The target was a BadM/Rrf2-like transcriptional regulator from Clostridia.

Target sequence: MLIPRIGLWGVNAIRLTRQGEYAVRCVLELARNYGKRLSTKDVANRQEIPAMFLTKILGRLISSGLVTSQRGPGGGIMLAKPPDAITLREVIESIEGPFALNECLGEAGQCGRKEHCKVHQVWWRAQQALLKELDVTLDRLI

Starting minibinder sequence: SKIVEIKVFAWDEAEKDGKTEHTIIYRLIDDDGVEWFLNATFVDGELHFVLFNDDEVLERTLDAEGFNPAEDDETMNAYLAQFLRLVGVQ

Co-folded model of the target and the binder:
Amino acid sequence: MLIPRIGLWGVNAIRLTRQGEYAVRCVLELARNYGKRLSTKDVANRQEIPAMFLTKILGRLISSGLVTSQRGPGGGIMLAKPPDAITLREVIESIEGPFALNECLGEAGQCGRKEHCKVHQVWWRAQQALLKELDVTLDRLI
Amino acid sequence: SKIVEIKVFAWDEAEKDGKTEHTIIYRLIDDDGVEWFLNATFVDGELHFVLFNDDEVLERTLDAEGFNPAEDDETMNAYLAQFLRLVGVQ
């Protein structure tokens, strides 16, 4: 069975991908050390993130404006904003894309039934409840 | 594939076994809009490139004796161009 959607509970329903999990570990490490820059090697070692995952994660986090990098001695990576200004949702969506519990809630999901579909409304409410829980700032998680 | 955008996202140094290891992370976009990530690691005169997307991993090590990646962007760009040519992504 393929994984048809993002989930928080493994391959069966709601589960972060491995990249999403590693991105959360990365930003929490940066949040704990906010005010100084860390090397990518230090973050990888401390949080047990494989180098290929960290490379992709950082590319996404930097392009989304959540992390900055500085060159040279004393350089490294740091959160672009204070930990109280970044939500867990922002981090996850920078890696996984916009969250959608079902295809009918996604960008490309034009379901012809959704105008009168009561199941669609249940999916919408469930998604909003989940997103509300993810709208926690990083300072609350360190 | 043909690269139309390259951006450096991270630079750092780490000490390992008494040797300085430099890491440079790039994000690349090809002409089909596919996003690639590149880890370039320099230690002991060797420059190791790992370029990947969701479908493929392309990897080469180049002899870069005498090179300082922290100070010589032109030489680094030349090695990057060489790597991209070797793996067929220009």
């Amino acid at each position: 069975m393929l994984i048809p959607r993002i989930g928080l509970w493994g391959v069966n329903a709601i589960r972060l991908t491995r990249q999403g999990e590693y991105a959360v570990r990365c930003v929490l490490e940066l949040a704990r050390n906010y005010g100084k820059r860390l090397s990518t090697k230090d973050v990888a070692n401390r949080q047990e993130i494989p180098a290929m995952f960290l490379t992709k994660i950082l590319g996404r986090l930097i392009s989304s404006g959540l992390v900055t990098s500085q060159r040279g001695p004393g350089g490294g990576i740091m959160l672009a904003k204070p930990p109280d200004a970044i939500t867990l949702r922002e981090v996850i969506e920078s890696i996984e894309g916009p969250f959608a519990l079902n295809e009918c809630l996604g960008e490309a999901g034009q379901c012809g039934r959704k105008e009168h579909c009561k199941v669609h409304q249940v999916w919408w409410r469930a998604q909003q409840a989940l997103l509300k829980e993810l709208d926690v700032t990083l300072d609350r998680l360190i | 594939s043909k690269i139309v955008e390259i951006k450096v996202f991270a630079w750092d140094e780490a000490e390992k076994d008494g040797k300085t290891e430099h890491t440079i992370i790039y994000r690349l976009i090809d002409d089909d809009g596919v996003e690639w990530f590149l880890n370039a690691t320099f230690v002991d005169g060797e420059l190791h490139f790992v370029l990947f997307n969701d479908d493929e991993v392309l990897e080469r090590t180049l002899d870069a004796e005498g090179f300082n990646p922290a100070e010589d962007d032109e030489t680094m760009n030349a090695y990057l161009a060489q790597f991209l040519r070797l793996v067929g992504v220009q």

All structures and effects on binding here were computed, not measured, and reflect how a prediction judged the interface.

## Candidate 1: Asp12Asn

Computed binding went down with Asp12Asn, in the binder's first strand. The aspartate had rested against target Ser39, Thr40 and Gly76, hydrogen bonding to both the backbone and side chain of Thr40. With asparagine, the binder could not be placed reliably. The two side chains are similar in size, so altered charge or hydrogen bonding may have mattered in this background.

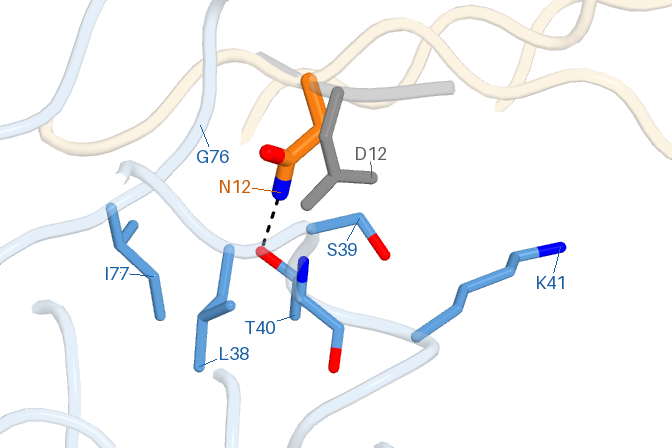
Asp12Asn, with the old side chain in gray, the new one in orange, and target Leu38, Ser39, Thr40, Lys41, Gly76 and Ile77 in blue. In every panel, a dashed line is a polar contact in that particular model; some don't hold up in repeat predictions, and the text doesn't count them.

## Candidate 2: Glu21Leu and Asp54Thr

Pairing Glu21Leu in the second strand with Asp54Thr in a loop gave a poorer predicted binder. The original residues had formed salt bridges with target Lys41 and Lys56, respectively. Neither neutral replacement could supply that charge pairing, and no dependable pose emerged. Either or both could have been responsible.

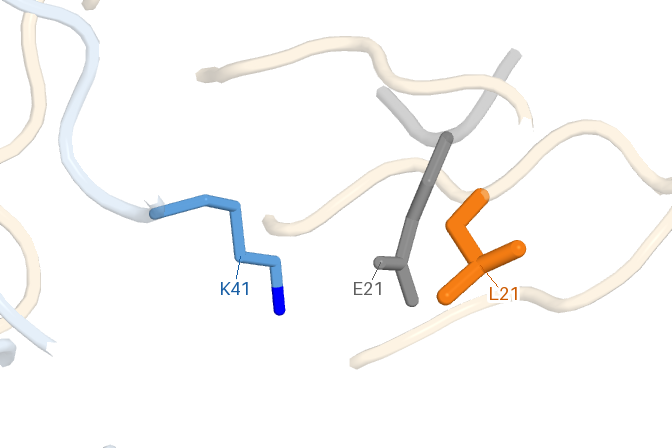
Glu21Leu beside target Lys41, with the candidate laid onto the incumbent's pose.

## Candidate 3: Asp12Tyr

Asp12Tyr underperformed in silico, leaving the starting design as the incumbent. It exchanged the compact hydrogen bonding partner of target Thr40 for a large aromatic ring, and the binder's placement became uncertain. The ring may have fitted poorly so close to the target backbone.

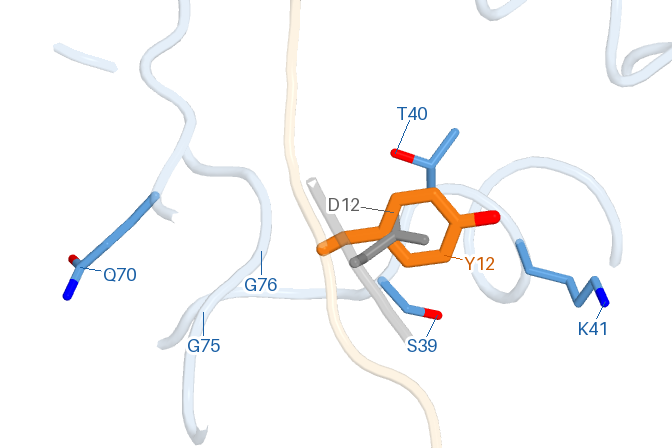
Asp12Tyr among target Ser39, Thr40, Lys41, Gln70, Gly75 and Gly76.

## Candidate 4: Lys16Glu

With Lys16Glu, in the first strand, computed binding went up sharply. The lysine had made no steady target contact, whereas the glutamate lay against target Lys41 and formed a salt bridge with it. Reversing the charge probably suited this basic residue, which binder Glu21 already engaged. Binder Trp11 lost its backbone hydrogen bond to target Ser69. Lys16Glu was carried forward in the new incumbent.

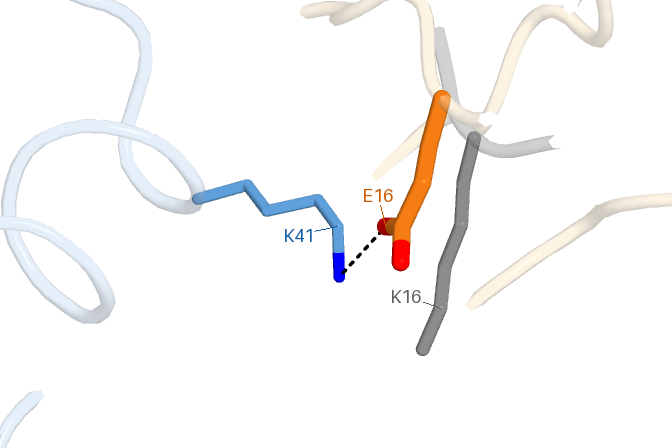
Lys16Glu next to target Lys41.

## Candidate 5: Phe67Ser

The loop replacement Phe67Ser was predicted to be very damaging. Neither side chain touched the target consistently. Elsewhere, binder Trp11 regained its backbone hydrogen bond to target Ser69, while binder Asp12 and Ala14 lost contact with target Gly76 and Lys41, respectively. An indirect shift of the first strand was possible, but the contacts did not establish a cause.

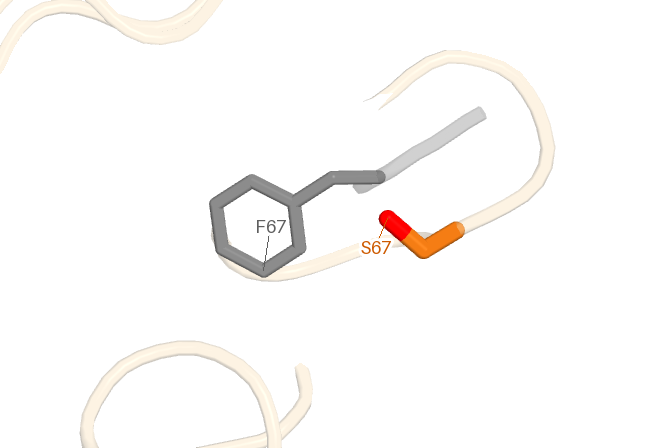
Phe67Ser, with no target residue near enough to be drawn.

## Candidate 6: Trp11Asp

Computed binding stayed about level with Trp11Asp, in the first strand. Tryptophan had leaned on target Arg71, and aspartate kept that contact while adding a salt bridge. The new charge pair may have done no more than offset the lost aromatic surface. The incumbent kept Trp11.

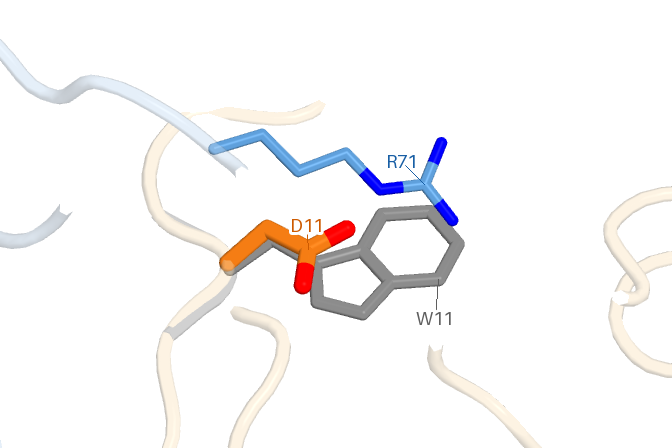
Trp11Asp alongside target Arg71.

## Candidate 7: Asp17Asn

Asp17Asn, in a loop, produced a much poorer predicted binder. The position had no lasting target contact before or after, though binder Asp12 lost its contact with target Gly76. Removing a negative charge beside binder Glu16 might have weakened attraction to target Lys41, but the contacts alone did not explain so large a drop.

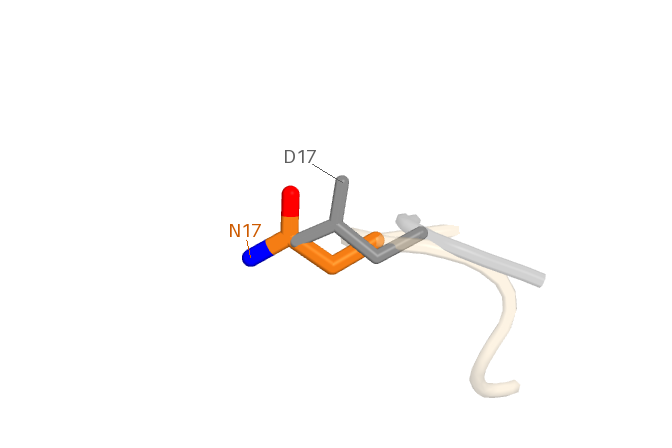
Asp17Asn, with no target residue within drawing range.

## Candidate 8: Phe37Thr

In the third strand, Phe37Thr was predicted to be strongly harmful. The phenylalanine ring had lain against target Lys56, and with threonine the complex had no trustworthy arrangement. A small polar side chain probably could not replace the broad nonpolar surface that a ring offers to the hydrocarbon part of a lysine.

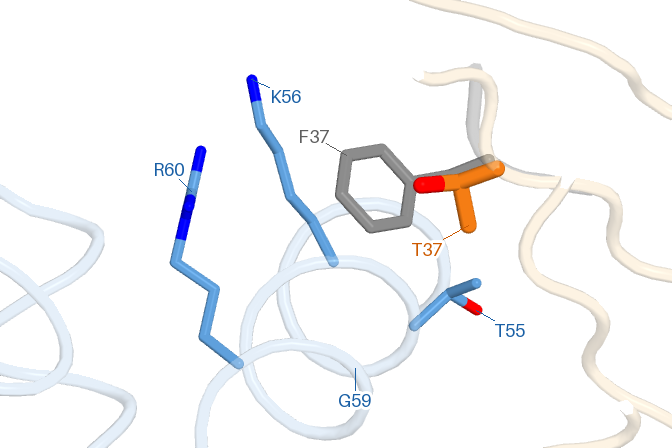
Phe37Thr facing target Thr55, Lys56, Gly59 and Arg60.

## Candidate 9: Asp54Ile

Computed binding fell steeply with Asp54Ile. The loop aspartate had formed a salt bridge with target Lys56, and the isoleucine candidate could not be positioned with confidence. Unlike candidate 2, this isolated binder position 54, and it suggested that the acid mattered there.

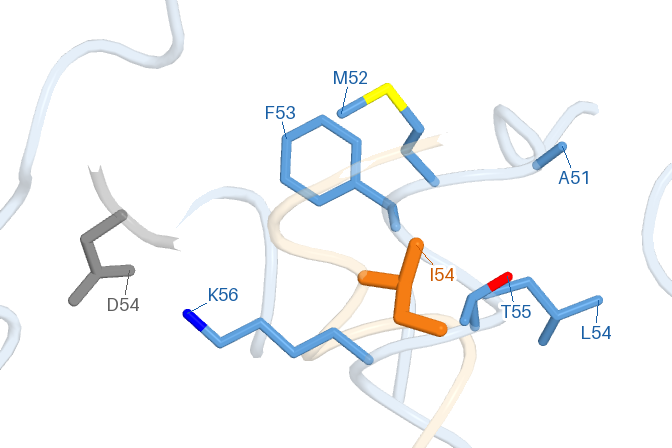
Asp54Ile laid onto the incumbent's pose, near target Ala51, Met52, Phe53, Leu54, Thr55 and Lys56.

## Candidate 10: Phe52Tyr

Phe52Tyr, in the fourth strand, underperformed by a wide margin in silico. The phenylalanine had nestled against target Met52, Thr55 and Lys56. Tyrosine still touched Met52 and Lys56 and added a hydrogen bond to the Met52 backbone, but lost Thr55. Accommodating the hydroxyl may have displaced the ring, costing more than the new bond returned.

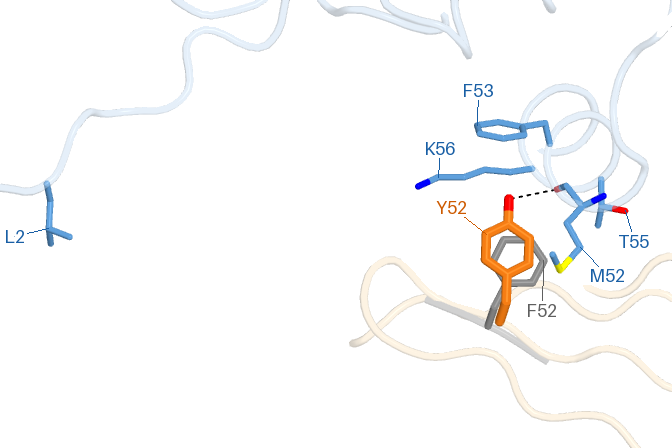
Phe52Tyr with target Leu2, Met52, Phe53, Thr55 and Lys56.

## Candidate 11: Asp54Leu

The Asp54Leu candidate was a far poorer predicted binder than the incumbent. Leucine could not reproduce the salt bridge to target Lys56, and the binding mode was left unresolved. Threonine, isoleucine and leucine differ in shape but all lack a charge, making loss of the acid the simplest shared explanation.

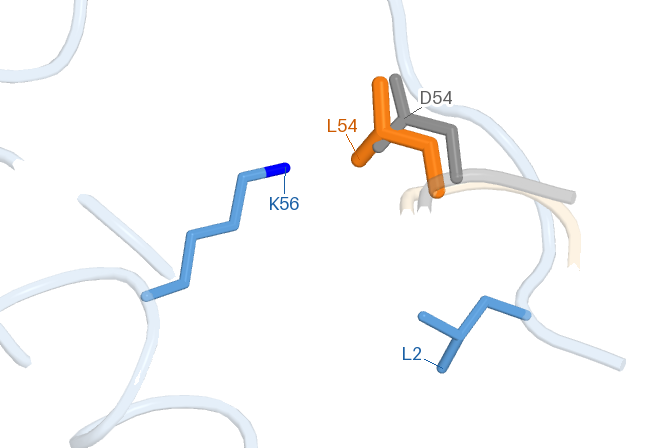
Asp54Leu superposed on the incumbent's pose, near target Leu2 and Lys56.

## Candidate 12: Trp11Tyr and Asp55Leu

Together, Trp11Tyr in the first strand and Asp55Leu in a loop were predicted to be highly damaging. The tryptophan had contacted target Arg71, while the aspartate had only grazed target Leu2. No reliable complex was obtained for the pair. The earlier tolerance of Trp11Asp cast some suspicion on Asp55Leu, but neither of these replacements was tested alone.

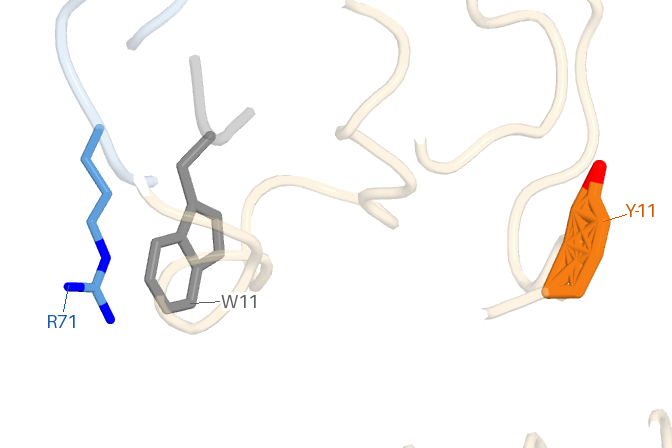
Trp11Tyr near target Arg71, with the candidate overlaid on the incumbent's pose.

## Candidate 13: Ile25Leu and Phe67Ser

The combination of Ile25Leu in the second strand and Phe67Ser in a loop outperformed the incumbent in silico. Leucine touched target Thr55 as isoleucine had, and serine made no steady target contact. Binder Phe9 gained contacts with target Thr55 and Leu58, the backbone hydrogen bond to target Ser69 passed from binder Phe9 to Trp11, and binder Asp12 lost target Gly76.

Since Phe67Ser alone had been predicted to be very harmful on the same incumbent, Ile25Leu made the difference in its presence, perhaps by letting Phe9 settle against the target helix. Whether the serine contributed anything remained unknown. Both replacements were carried forward.

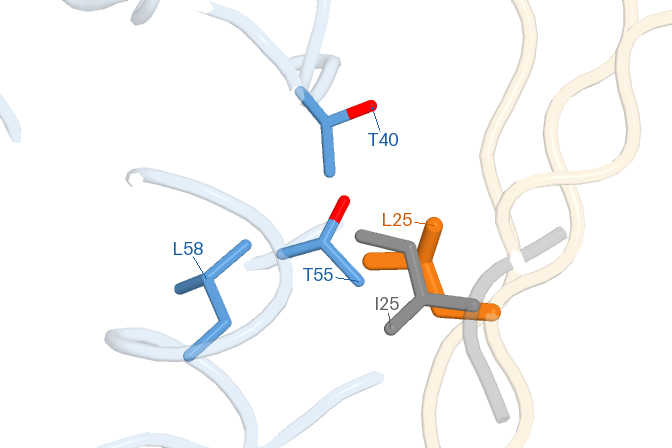
Ile25Leu opposite target Thr40, Thr55 and Leu58.

## Candidate 14: Asp12Tyr

On the updated incumbent, Asp12Tyr sent computed binding far down. The aspartate had touched target Ser39 and Thr40 and hydrogen bonded to the latter. Tyrosine again left the pose uncertain, consistent with its long ring fitting this site poorly.

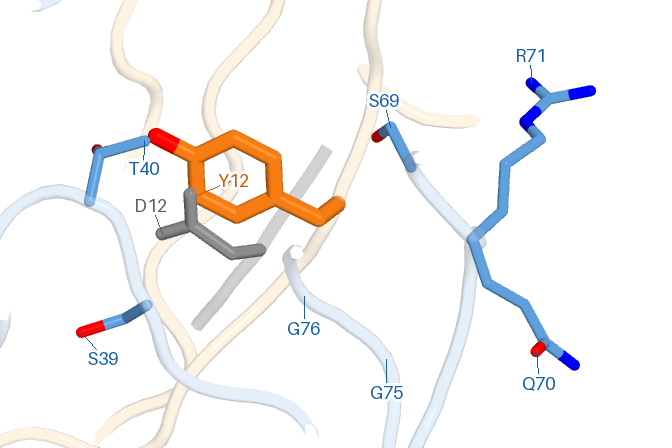
Asp12Tyr surrounded by target Ser39, Thr40, Ser69, Gln70, Arg71, Gly75 and Gly76.

## Candidate 15: Asp12Ala

Asp12Ala was predicted to be tolerated, with essentially no change. Alanine stayed against target Ser39 and Thr40 without the hydrogen bonds to Thr40, so neither those bonds nor the charge appeared essential here. Fit may have mattered more, although size could not explain the result with asparagine, which had been tested only on the starting design. The incumbent retained Asp12.

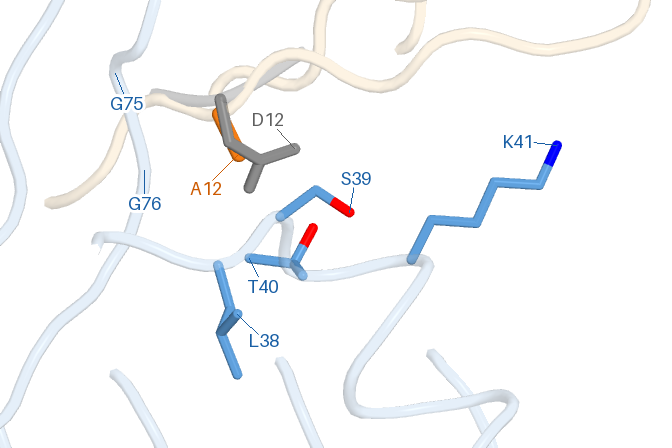
Asp12Ala amid target Leu38, Ser39, Thr40, Lys41, Gly75 and Gly76.

## Candidate 16: Asp73Glu

Asp73Glu, in the binder's first helix, was predicted to be advantageous. The aspartate had formed a salt bridge with target Arg71, yet the longer glutamate had no consistent target partner. Binder Asp12 regained target Gly76 and binder Phe37 reached target Arg60, while binder Trp11 lost its backbone hydrogen bond to target Ser69. The benefit may therefore have come from a small reseating of the binder. This candidate became the incumbent.

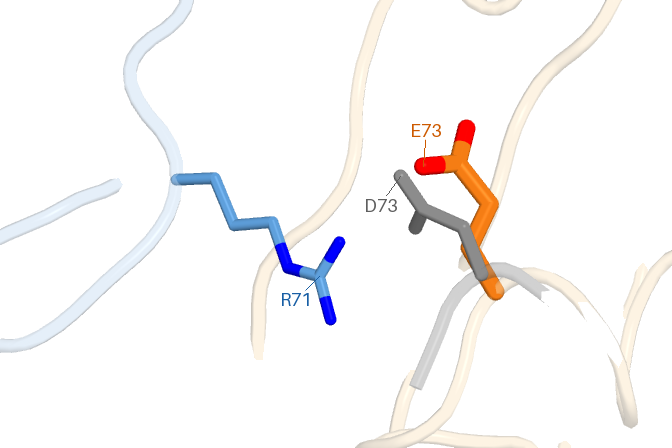
Asp73Glu shown with target Arg71.

## Candidate 17: Glu13Arg

A much poorer predicted binder resulted from Glu13Arg, in the first strand. Glutamate had only brushed target Ser39, and arginine made similarly faint contact with target Ser39, Gly72 and Pro73. Binder Trp11 recovered its bond to target Ser69, but binder Asp12, Phe37 and Phe52 lost their contacts with target Gly76, Arg60 and Lys56, respectively. Added positive charge may have been unfavorable near this basic surface.

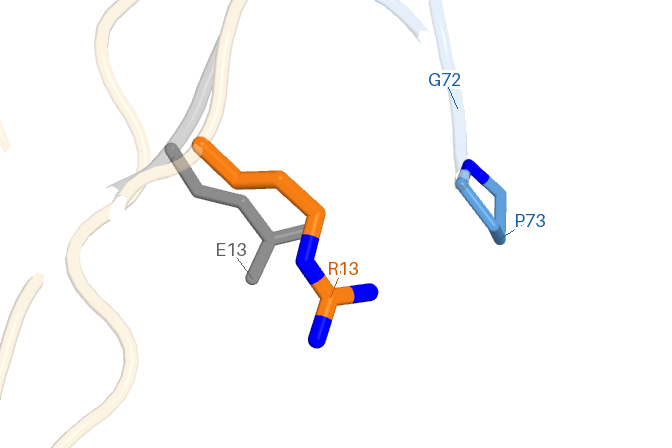
Glu13Arg close to target Gly72 and Pro73.

## Candidate 18: Phe9Leu and Asp12His

Phe9Leu and Asp12His, both in the first strand, jointly underperformed in silico. Phenylalanine had covered target Thr55, Leu58, Gly59 and Ile62, whereas leucine kept only Gly59 and made a backbone hydrogen bond to target Ser69. Histidine preserved the aspartate's contacts and added target Gly75. Binder Leu25 gained target Thr40, while binder Phe37 and Phe52 lost target Arg60 and Lys56, respectively. Reduced coverage of the target helix was a plausible cause, but the two replacements were not separated.

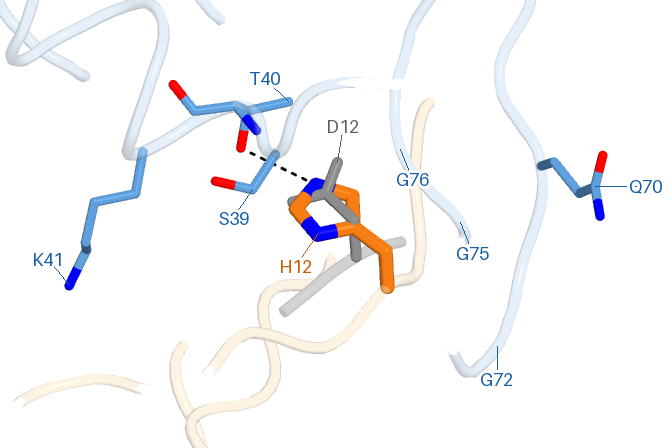
Asp12His among target Ser39, Thr40, Lys41, Gln70, Gly72, Gly75 and Gly76.

## The final design

The best design overall was candidate 16, carrying Lys16Glu, Ile25Leu, Phe67Ser and Asp73Glu. It was a far better predicted binder than the starting design, and its interface was modelled with confidence.

Final sequence: SKIVEIKVFAWDEAEEDGKTEHTILYRLIDDDGVEWFLNATFVDGELHFVLFNDDEVLERTLDAEGSNPAEDEETMNAYLAQFLRLVGVQ

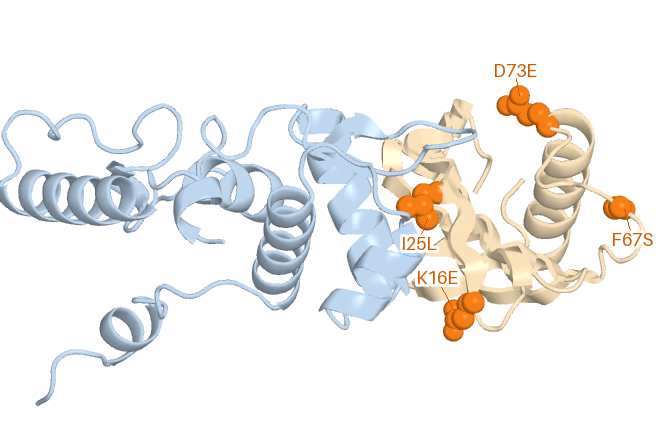
The whole final complex, with the target in pale blue, the binder in pale orange, and side chains that differ from the start as orange spheres.

## What this target wanted from a binder

The predictions favored nonpolar side chains laid across the target helix from Met52 to Ile62: phenylalanines at binder positions 9, 37 and 52, supported by Leu25, Val50 and Val57. Binder Asn39 added a hydrogen bond to target Thr55. Around this patch, they favored acids facing basic residues, with binder Glu16 and Glu21 at target Lys41 and binder Asp54 at target Lys56. Binder Glu35 also paired with target Arg60, though it was never varied.

Beside target Ser39 and Thr40, binder position 12 accepted aspartate or alanine, while position 11 accepted tryptophan or aspartate against target Arg71. At binder position 73, glutamate was preferred to aspartate despite making no steady contact.

The predictions argued against asparagine or tyrosine at binder position 12, threonine at 37, tyrosine at 52 and nonpolar side chains at 54. They also disfavored Glu13Arg and Asp17Asn, which removed acids with little or no direct target contact. An extra hydrogen bond or salt bridge did not by itself ensure better computed binding.